The target is a DUF1798 family protein from Bacillales. Its binding site spans helices and adjoining loops, where a patch of aromatic and aliphatic side chains lies among charged and polar groups.

Target sequence: MLDKIYMETLTVQLLQFTEKADKIYESVREEGKERDFYREVKPFVDEVDAVLKLWTPNMREWMKAEEFTHLFPQQIEQTANNLADVVVQAFFPKTSYKRFKSHIQSVRFILQNVLTEIQHKL

The binder is a 67-residue minibinder that meets this site with two helices.

Starting binder sequence: NDEELEKQISEARIAAIAALHKLEKKKEKAKENGESEKAIEEAEQEILDVFQSYRKVVEKLDKEEKQ

A model of the two together, with the target as the first chain:
């Protein structure tokens, strides 16, 4: 049974992770220093992965049951994959700035659209 | 091109995640079996090594894009 408020909460969390990854990248790129894997990298990546594992299949099933006007299921899968990529790559000082920022913008755009559609369905 | 690069990076991440998942299970089983702290530390180092290998792949592909 779908809980729309739960899905809203997960979507907000993913947006917060997106903004945190963006801030991490700016800091890592400016400092040029690797972060400690077990203290910083793994905890954040695991946290994002746990939410994505809940969000992605629930969005997939919800879109089968209800119509989303401005979204296709492939966009959900692509966004989950892109976010999974950027949260890891945010910690690499040599990650391409153009590529990283393009992915952050794409993820943010889709998640904002998802959030808007969820809120209209509440 | 950018689409092929993104596909290669995503495939590398997926492969790294599969390897990390296997190593995490190995680490948890070592803890459950009461294996030595050294054995657990070795499993943790293997996990770090997979992460570092993934980073090198991404950095190499990013450099090739700019060339």
């Amino acid at each position: 049974m779908l809980d729309k408020i739960y899905m809203e909460t997960l979507t907000v969390q993913l947006l917060q992770f997106t903004e945190k990854a963006d801030k991490i990248y700016e800091s890592v790129r400016e400092e040029g220093k690797e972060r400690d894997f077990y203290r910083e990298v793994k905890p954040f990546v695991d946290e994002v992965d746990a939410v994505l594992k809940l969000w992605t299949p629930n969005m997939r099933e919800w879109m089968k049951a209800e119509e989303f006007t401005h979204l296709f299921p492939q966009q959900i899968e692509q966004t989950a994959n892109n976010l999974a990529d950027v949260v890891v790559q945010a910690f690499f000082p040599k990650t391409s700035y153009k590529r990283f920022k393009s992915h952050i913008q794409s993820v943010r755009f889709i998640l904002q659209n998802v959030l808007t559609e969820i809120q209209h369905k509440l | 091109n950018d689409e092929e690069l993104e596909k290669q990076i995503s495939e590398a991440r997926i492969a790294a995640i599969a390897a990390l998942h296997k190593l995490e299970k190995k680490k948890e089983k070592a803890k459950e079996n009461g294996e030595s702290e050294k054995a657990i530390e070795e499993a943790e180092q293997e996990i770090l090594d997979v992460f570092q290998s993934y980073r090198k792949v991404v950095e190499k592909l990013d450099k090739e894009e700019k060339q």

The target's nonpolar patch includes F37, Y38, V41, V45, V88 and F92, and its polar neighbours include E34, K42, N81, D85, S96 and R99. Every structure described here, like every gain, loss or absence of change in binding, comes from computation rather than measurement.

## Design 1: position 66

Changing K to D at position 66, on the binder's second helix, is predicted to leave binding about the same. The lysine only grazes target S96, and the aspartate finds no lasting partner, which may explain why reversing the charge matters so little. Binder L48 picks up packing against target Y38, but the starting design remains the best so far.

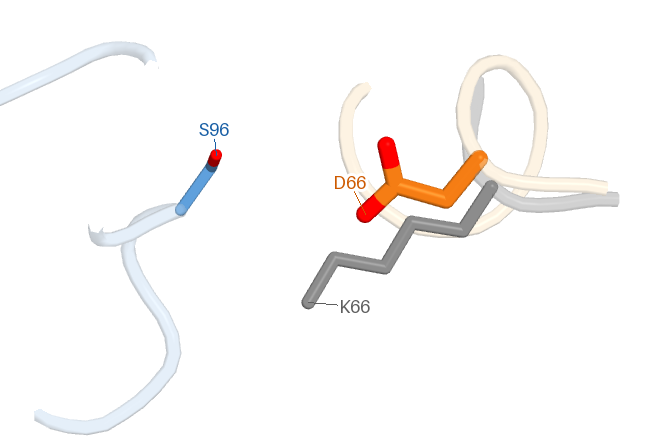
K to D at position 66 near target S96, with the old side chain in gray, the new one in orange and the target in blue. The close-ups each come from a single predicted structure, whose polar contacts are dashed; the discussion ignores those that don't recur across predictions.

## Design 2: position 13

On the first helix, R to T at position 13 is predicted to diminish binding. The arginine hydrogen-bonds to target N81, lies against A84 and D85, and forms a salt bridge with D85. The variant cannot be placed reliably on the target, but a short, neutral threonine would lack both the reach and the charge for these contacts. Binder R13 stays.

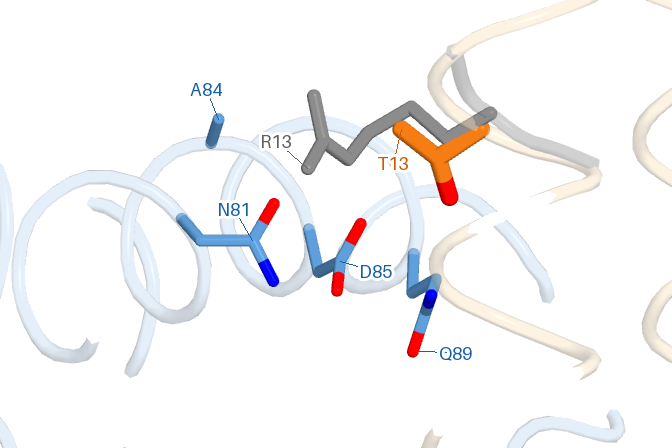
R to T at position 13, overlaid on the earlier pose, with target N81, A84, D85 and Q89.

## Design 3: position 13

R to L at position 13 is also predicted to diminish binding, and is set aside. No dependable bound structure emerges. Leucine could imitate the hydrocarbon stem of arginine, but offers nothing polar to target N81 or D85, suggesting that packing alone is insufficient here.

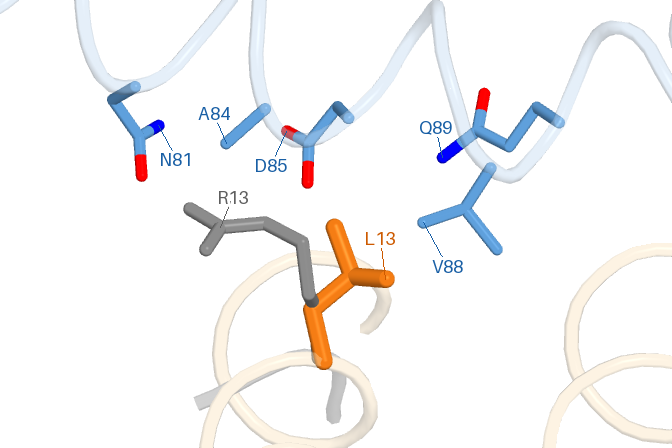
R to L at position 13, overlaid on the earlier pose, with target N81, A84, D85, V88 and Q89.

## Design 4: positions 13 and 48

Together, R to A at position 13 and L to V at position 48 are predicted to diminish binding. Alanine cannot make the salt bridge to target D85, and valine shortens a second-helix side chain that rests on target F37. The resulting pose is uncertain and the two effects cannot be separated. Neither change is kept.

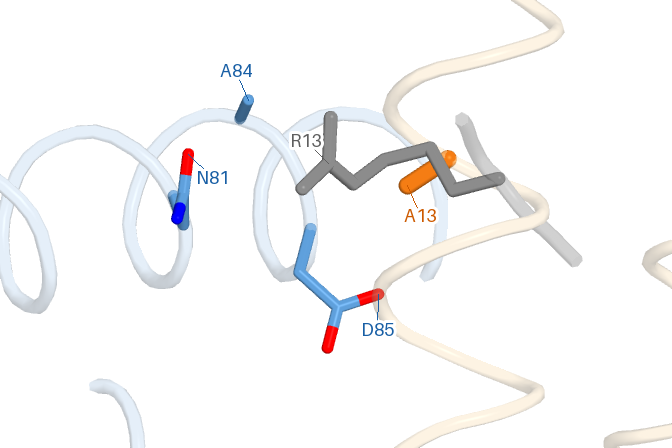
R to A at position 13, beside target N81, A84 and D85.

## Design 5: position 55

Predicted binding diminishes with R to H at position 55, on the second helix. Arginine does two jobs here, pairing its charge with target E34 while leaning on target F92. Histidine is shorter and mostly neutral, so it probably cannot do both, although its placement is unresolved. The arginine is retained.

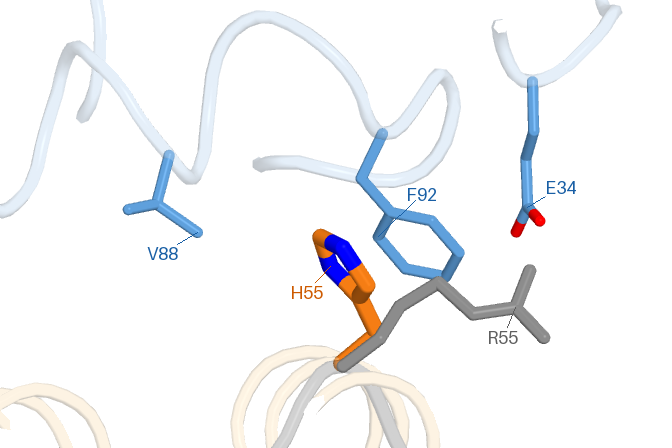
R to H at position 55, with target E34, V88 and F92.

## Design 6: position 51

The change of F to L at position 51 is predicted to diminish binding, and is dropped. From the second helix, the phenylalanine ring nestles among target F37, V41, V88 and F92. The variant has no trustworthy pose, but since leucine is also hydrophobic, the loss hints that the ring's size and flat shape matter.

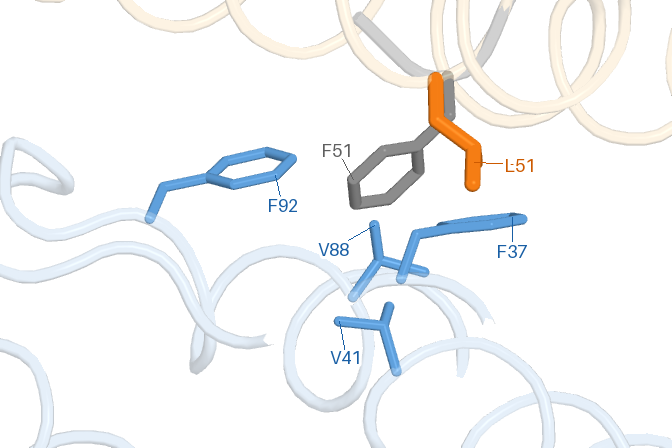
F to L at position 51, overlaid on the earlier pose, with target F37, V41, V88 and F92.

## Design 7: position 17

I to F at position 17, on the first helix, is predicted to boost binding greatly. Isoleucine makes no consistent contact with the target, whereas phenylalanine reaches target V45 and V88. Covering more nonpolar surface plausibly outweighs two losses elsewhere: the salt bridge from binder E24 to target K42, and a backbone hydrogen bond between binder E44 and target Y38. This becomes the best design so far, and F17 is carried forward.

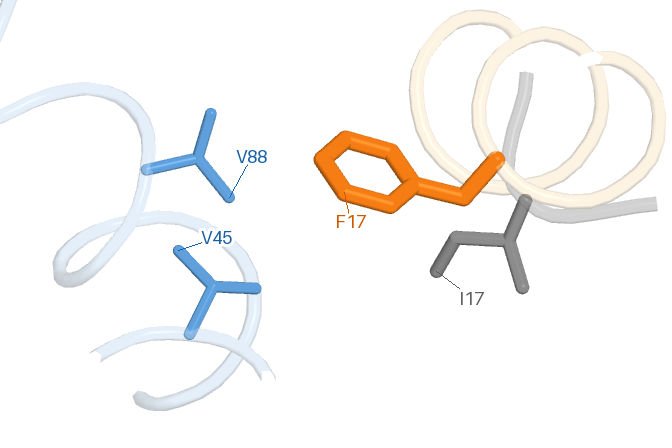
I to F at position 17, beside target V45 and V88.

## Design 8: position 65

Near the end of the second helix, E to L at position 65 is predicted to diminish binding sharply. The glutamate only brushes target R99, and the leucine variant settles into no clear pose. So light a contact does not explain so large a loss. The change is not adopted.

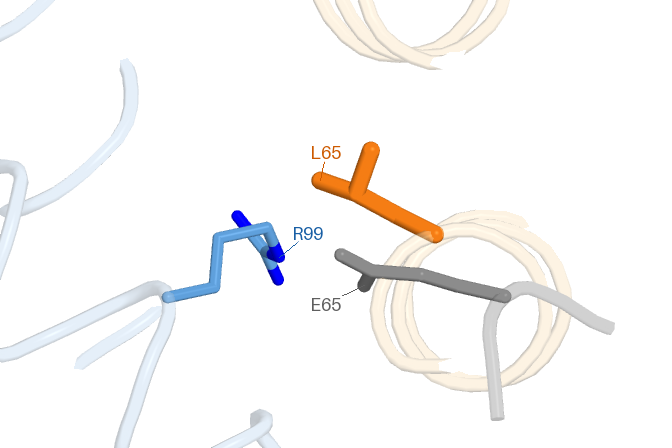
E to L at position 65, overlaid on the earlier pose, with target R99.

## Design 9: position 62

D to E at position 62 is predicted to diminish binding greatly. This second-helix aspartate sits against target S96, hydrogen-bonds to its backbone and forms a salt bridge with target R99. Glutamate preserves the charge but adds a methylene group, which may spoil that geometry, though no reliable structure is available to show it. Binder D62 stays.

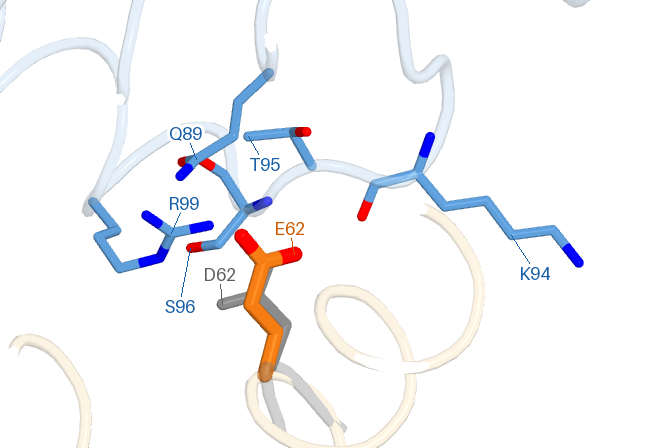
D to E at position 62, overlaid on the earlier pose, with target Q89, K94, T95, S96 and R99.

## Design 10: positions 13 and 62

Combining R to Y at position 13 with D to K at position 62 is predicted to diminish binding severely. The bound arrangement is uncertain, but neither original salt bridge, to target D85 or R99, can survive, and lysine would bring a like charge near R99. Either change could be responsible, and both are discarded.

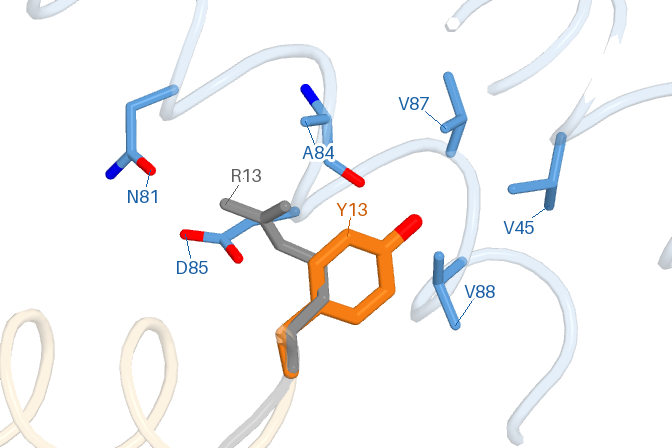
R to Y at position 13, overlaid on the earlier pose, with target V45, N81, A84, D85, V87 and V88.

## Design 11: position 13

With R to N at position 13, predicted binding is greatly diminished. Asparagine can form hydrogen bonds, but it is short and has no charge to pair with target D85. Although the variant's pose is undetermined, the result suggests that polarity alone cannot replace arginine, which remains in place.

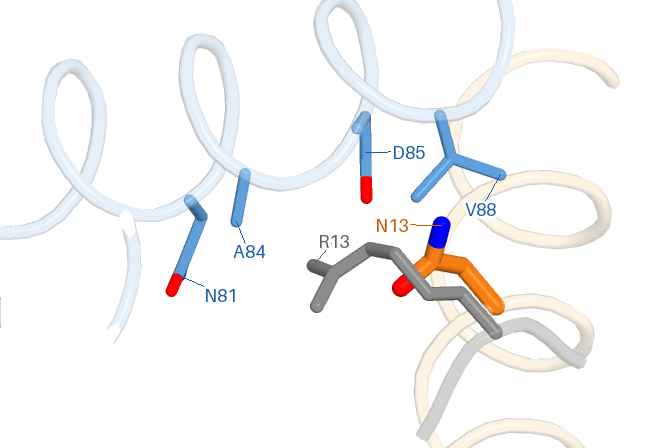
R to N at position 13, with target N81, A84, D85 and V88.

## Design 12: position 51

F to A at position 51 is predicted to diminish binding steeply, and is not kept. No convincing complex is modelled. A methyl group in place of the ring would presumably leave a gap among target F37, V41, V88 and F92, in keeping with the need for bulk that leucine suggests.

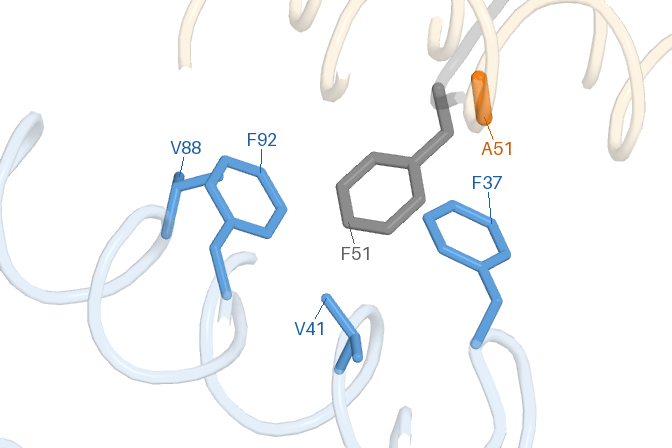
F to A at position 51, overlaid on the earlier pose, with target F37, V41, V88 and F92.

## Design 13: position 44

On the second helix, E to R at position 44 is predicted to diminish binding greatly. The glutamate rests against target Y38, while the arginine variant cannot be positioned with confidence. Added bulk or reversed charge might be the cause, but the contacts do not say. Binder E44 is retained.

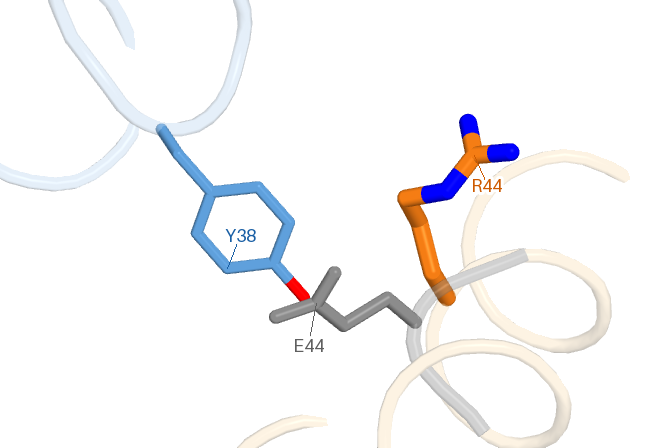
E to R at position 44, overlaid on the earlier pose, with target Y38.

## Design 14: position 20

L to I at position 20, on the first helix, is predicted to boost binding. Leucine scarcely reaches target F37, whereas isoleucine packs against it, and the backbone hydrogen bond between binder E44 and target Y38 returns. The two side chains are isomers, so the benefit probably lies in shape, with branching nearer the backbone fitting the ring better. This is now the best design so far.

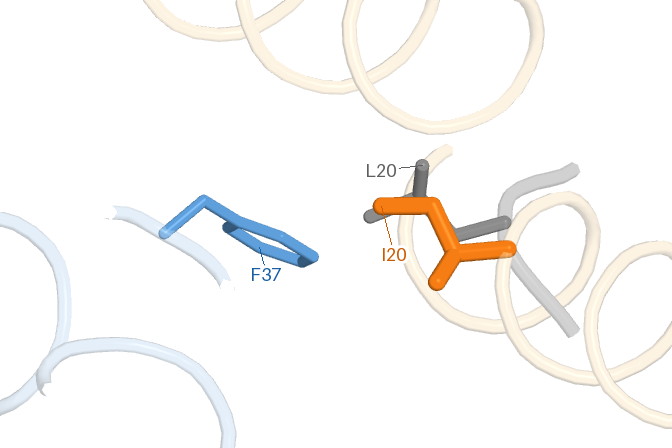
L to I at position 20, beside target F37.

## Design 15: positions 65 and 66

E to L at position 65 together with K to D at position 66 is predicted to boost binding. Two glancing contacts become firmer: binder L65 lies against target R99, and binder D66 packs against target S96 and hydrogen-bonds to it. Leucine can suit the hydrocarbon stem of an arginine, and aspartate is a good acceptor for serine. Binder E6 meanwhile loses its packing against target H103.

Neither change helps alone in designs 1 and 8, so they may cooperate. Those designs have different backgrounds, however, and the credit cannot be assigned. Both changes join F17 and I20 in the best design so far.

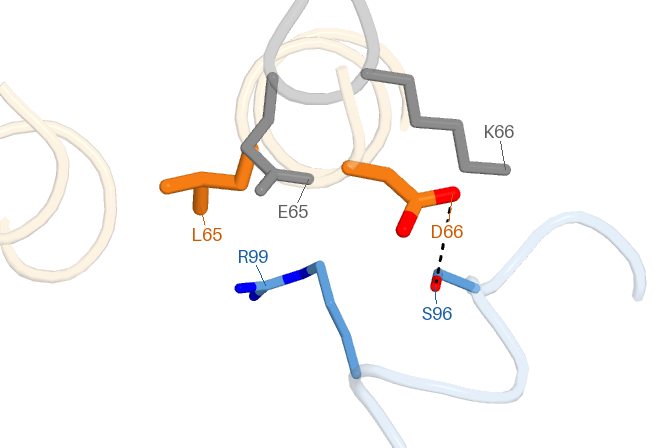
E to L at position 65 and K to D at position 66, with target S96 and R99.

## Design 16: positions 13 and 62

Pairing R to T at position 13 with D to S at position 62 is predicted to diminish binding greatly. Threonine still touches target D85, but a hydrogen bond replaces the salt bridge and contact with A84 disappears. Serine hardly meets target R99 and loses the bond to the S96 backbone.

Elsewhere, binder S10 loses a hydrogen bond to target D85, and binder F51 and D66 lose packing against target V88 and S96, respectively. The pair seems to loosen the wider interface, and is not carried forward.

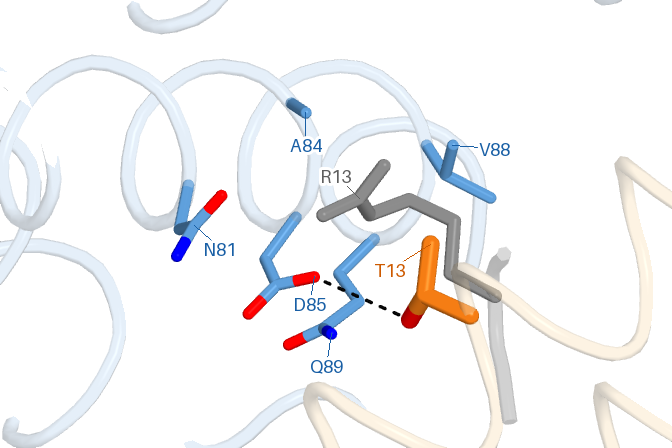
R to T at position 13, with target N81, A84, D85, V88 and Q89.

## Design 17: position 6

E to Q at position 6, early in the first helix, leaves predicted binding essentially unchanged. Glutamate forms a salt bridge with target R99 and a hydrogen bond with H103, while glutamine makes just a hydrogen bond to R99. The charge may be dispensable because binder D62 also pairs with that arginine. The best design so far keeps E6.

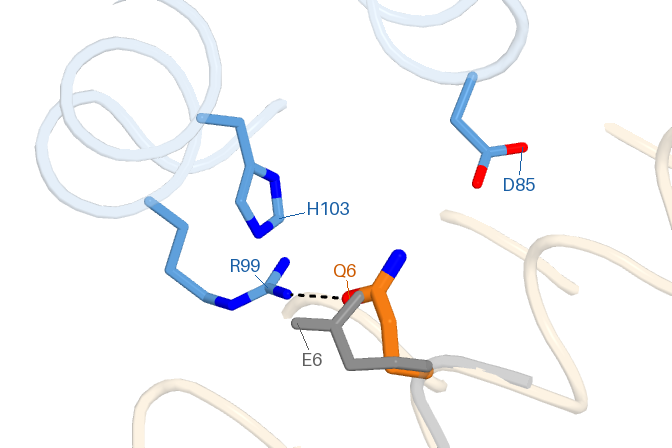
E to Q at position 6, with target D85, R99 and H103.

## Design 18: positions 13 and 44

R to N at position 13 with E to F at position 44 is predicted to diminish binding sharply, and neither is kept. The original residues engage target A84 and D85, and target Y38, respectively, while the variant yields no reliable pose. Design 11 suggests that the asparagine could account for the loss, leaving the phenylalanine's own effect unknown.

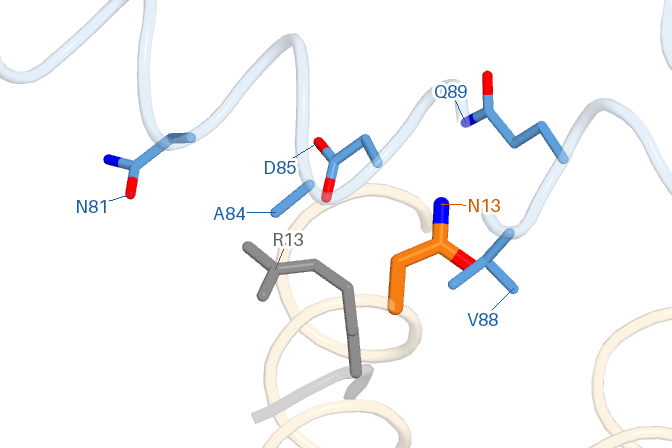
R to N at position 13, with target N81, A84, D85, V88 and Q89.

## What the target favors

The best design overall is design 15, which carries F17, I20, L65 and D66. It is predicted to bind far better than the start, and its interface is modelled with confidence.

Final binder sequence: NDEELEKQISEARIAAFAAIHKLEKKKEKAKENGESEKAIEEAEQEILDVFQSYRKVVEKLDKELDQ

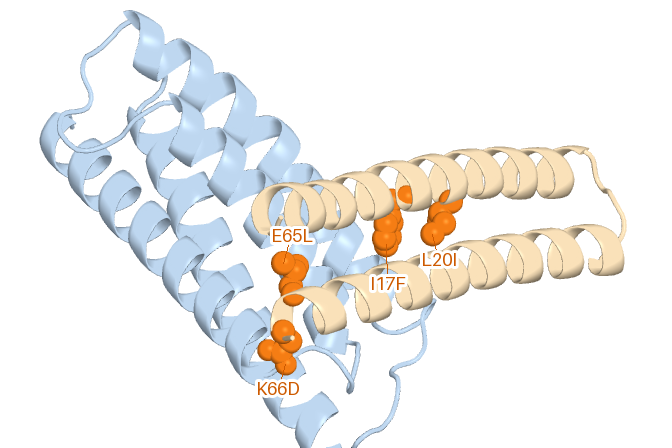
The whole final complex, with the target in pale blue, the binder in pale orange and side chains that differ from the start as orange spheres.

The predictions favor a binder that covers the nonpolar patch with large, well-fitted side chains. That means phenylalanine at position 51 among target F37, V41, V88 and F92, another at 17 against target V45 and V88, and isoleucine at 20 against target F37. Binder I47, L48 and Y54 complete this surface.

Around it, they favor charges of suitable sign and reach: arginine at 13 for target D85, arginine at 55 for target E34, and aspartate at 62 for target R99 and the S96 backbone. Glutamate is preferred to arginine at 44, beside target Y38. Leucine at 65 and aspartate at 66 are favored as a pair, while position 6 accepts glutamate or glutamine.

On these predictions, the changes to avoid are shrinking the side chain at 51, replacing arginine at 13 or 55 with an uncharged residue, introducing leucine at 65 alone, and lengthening the aspartate at 62, even when its charge is preserved.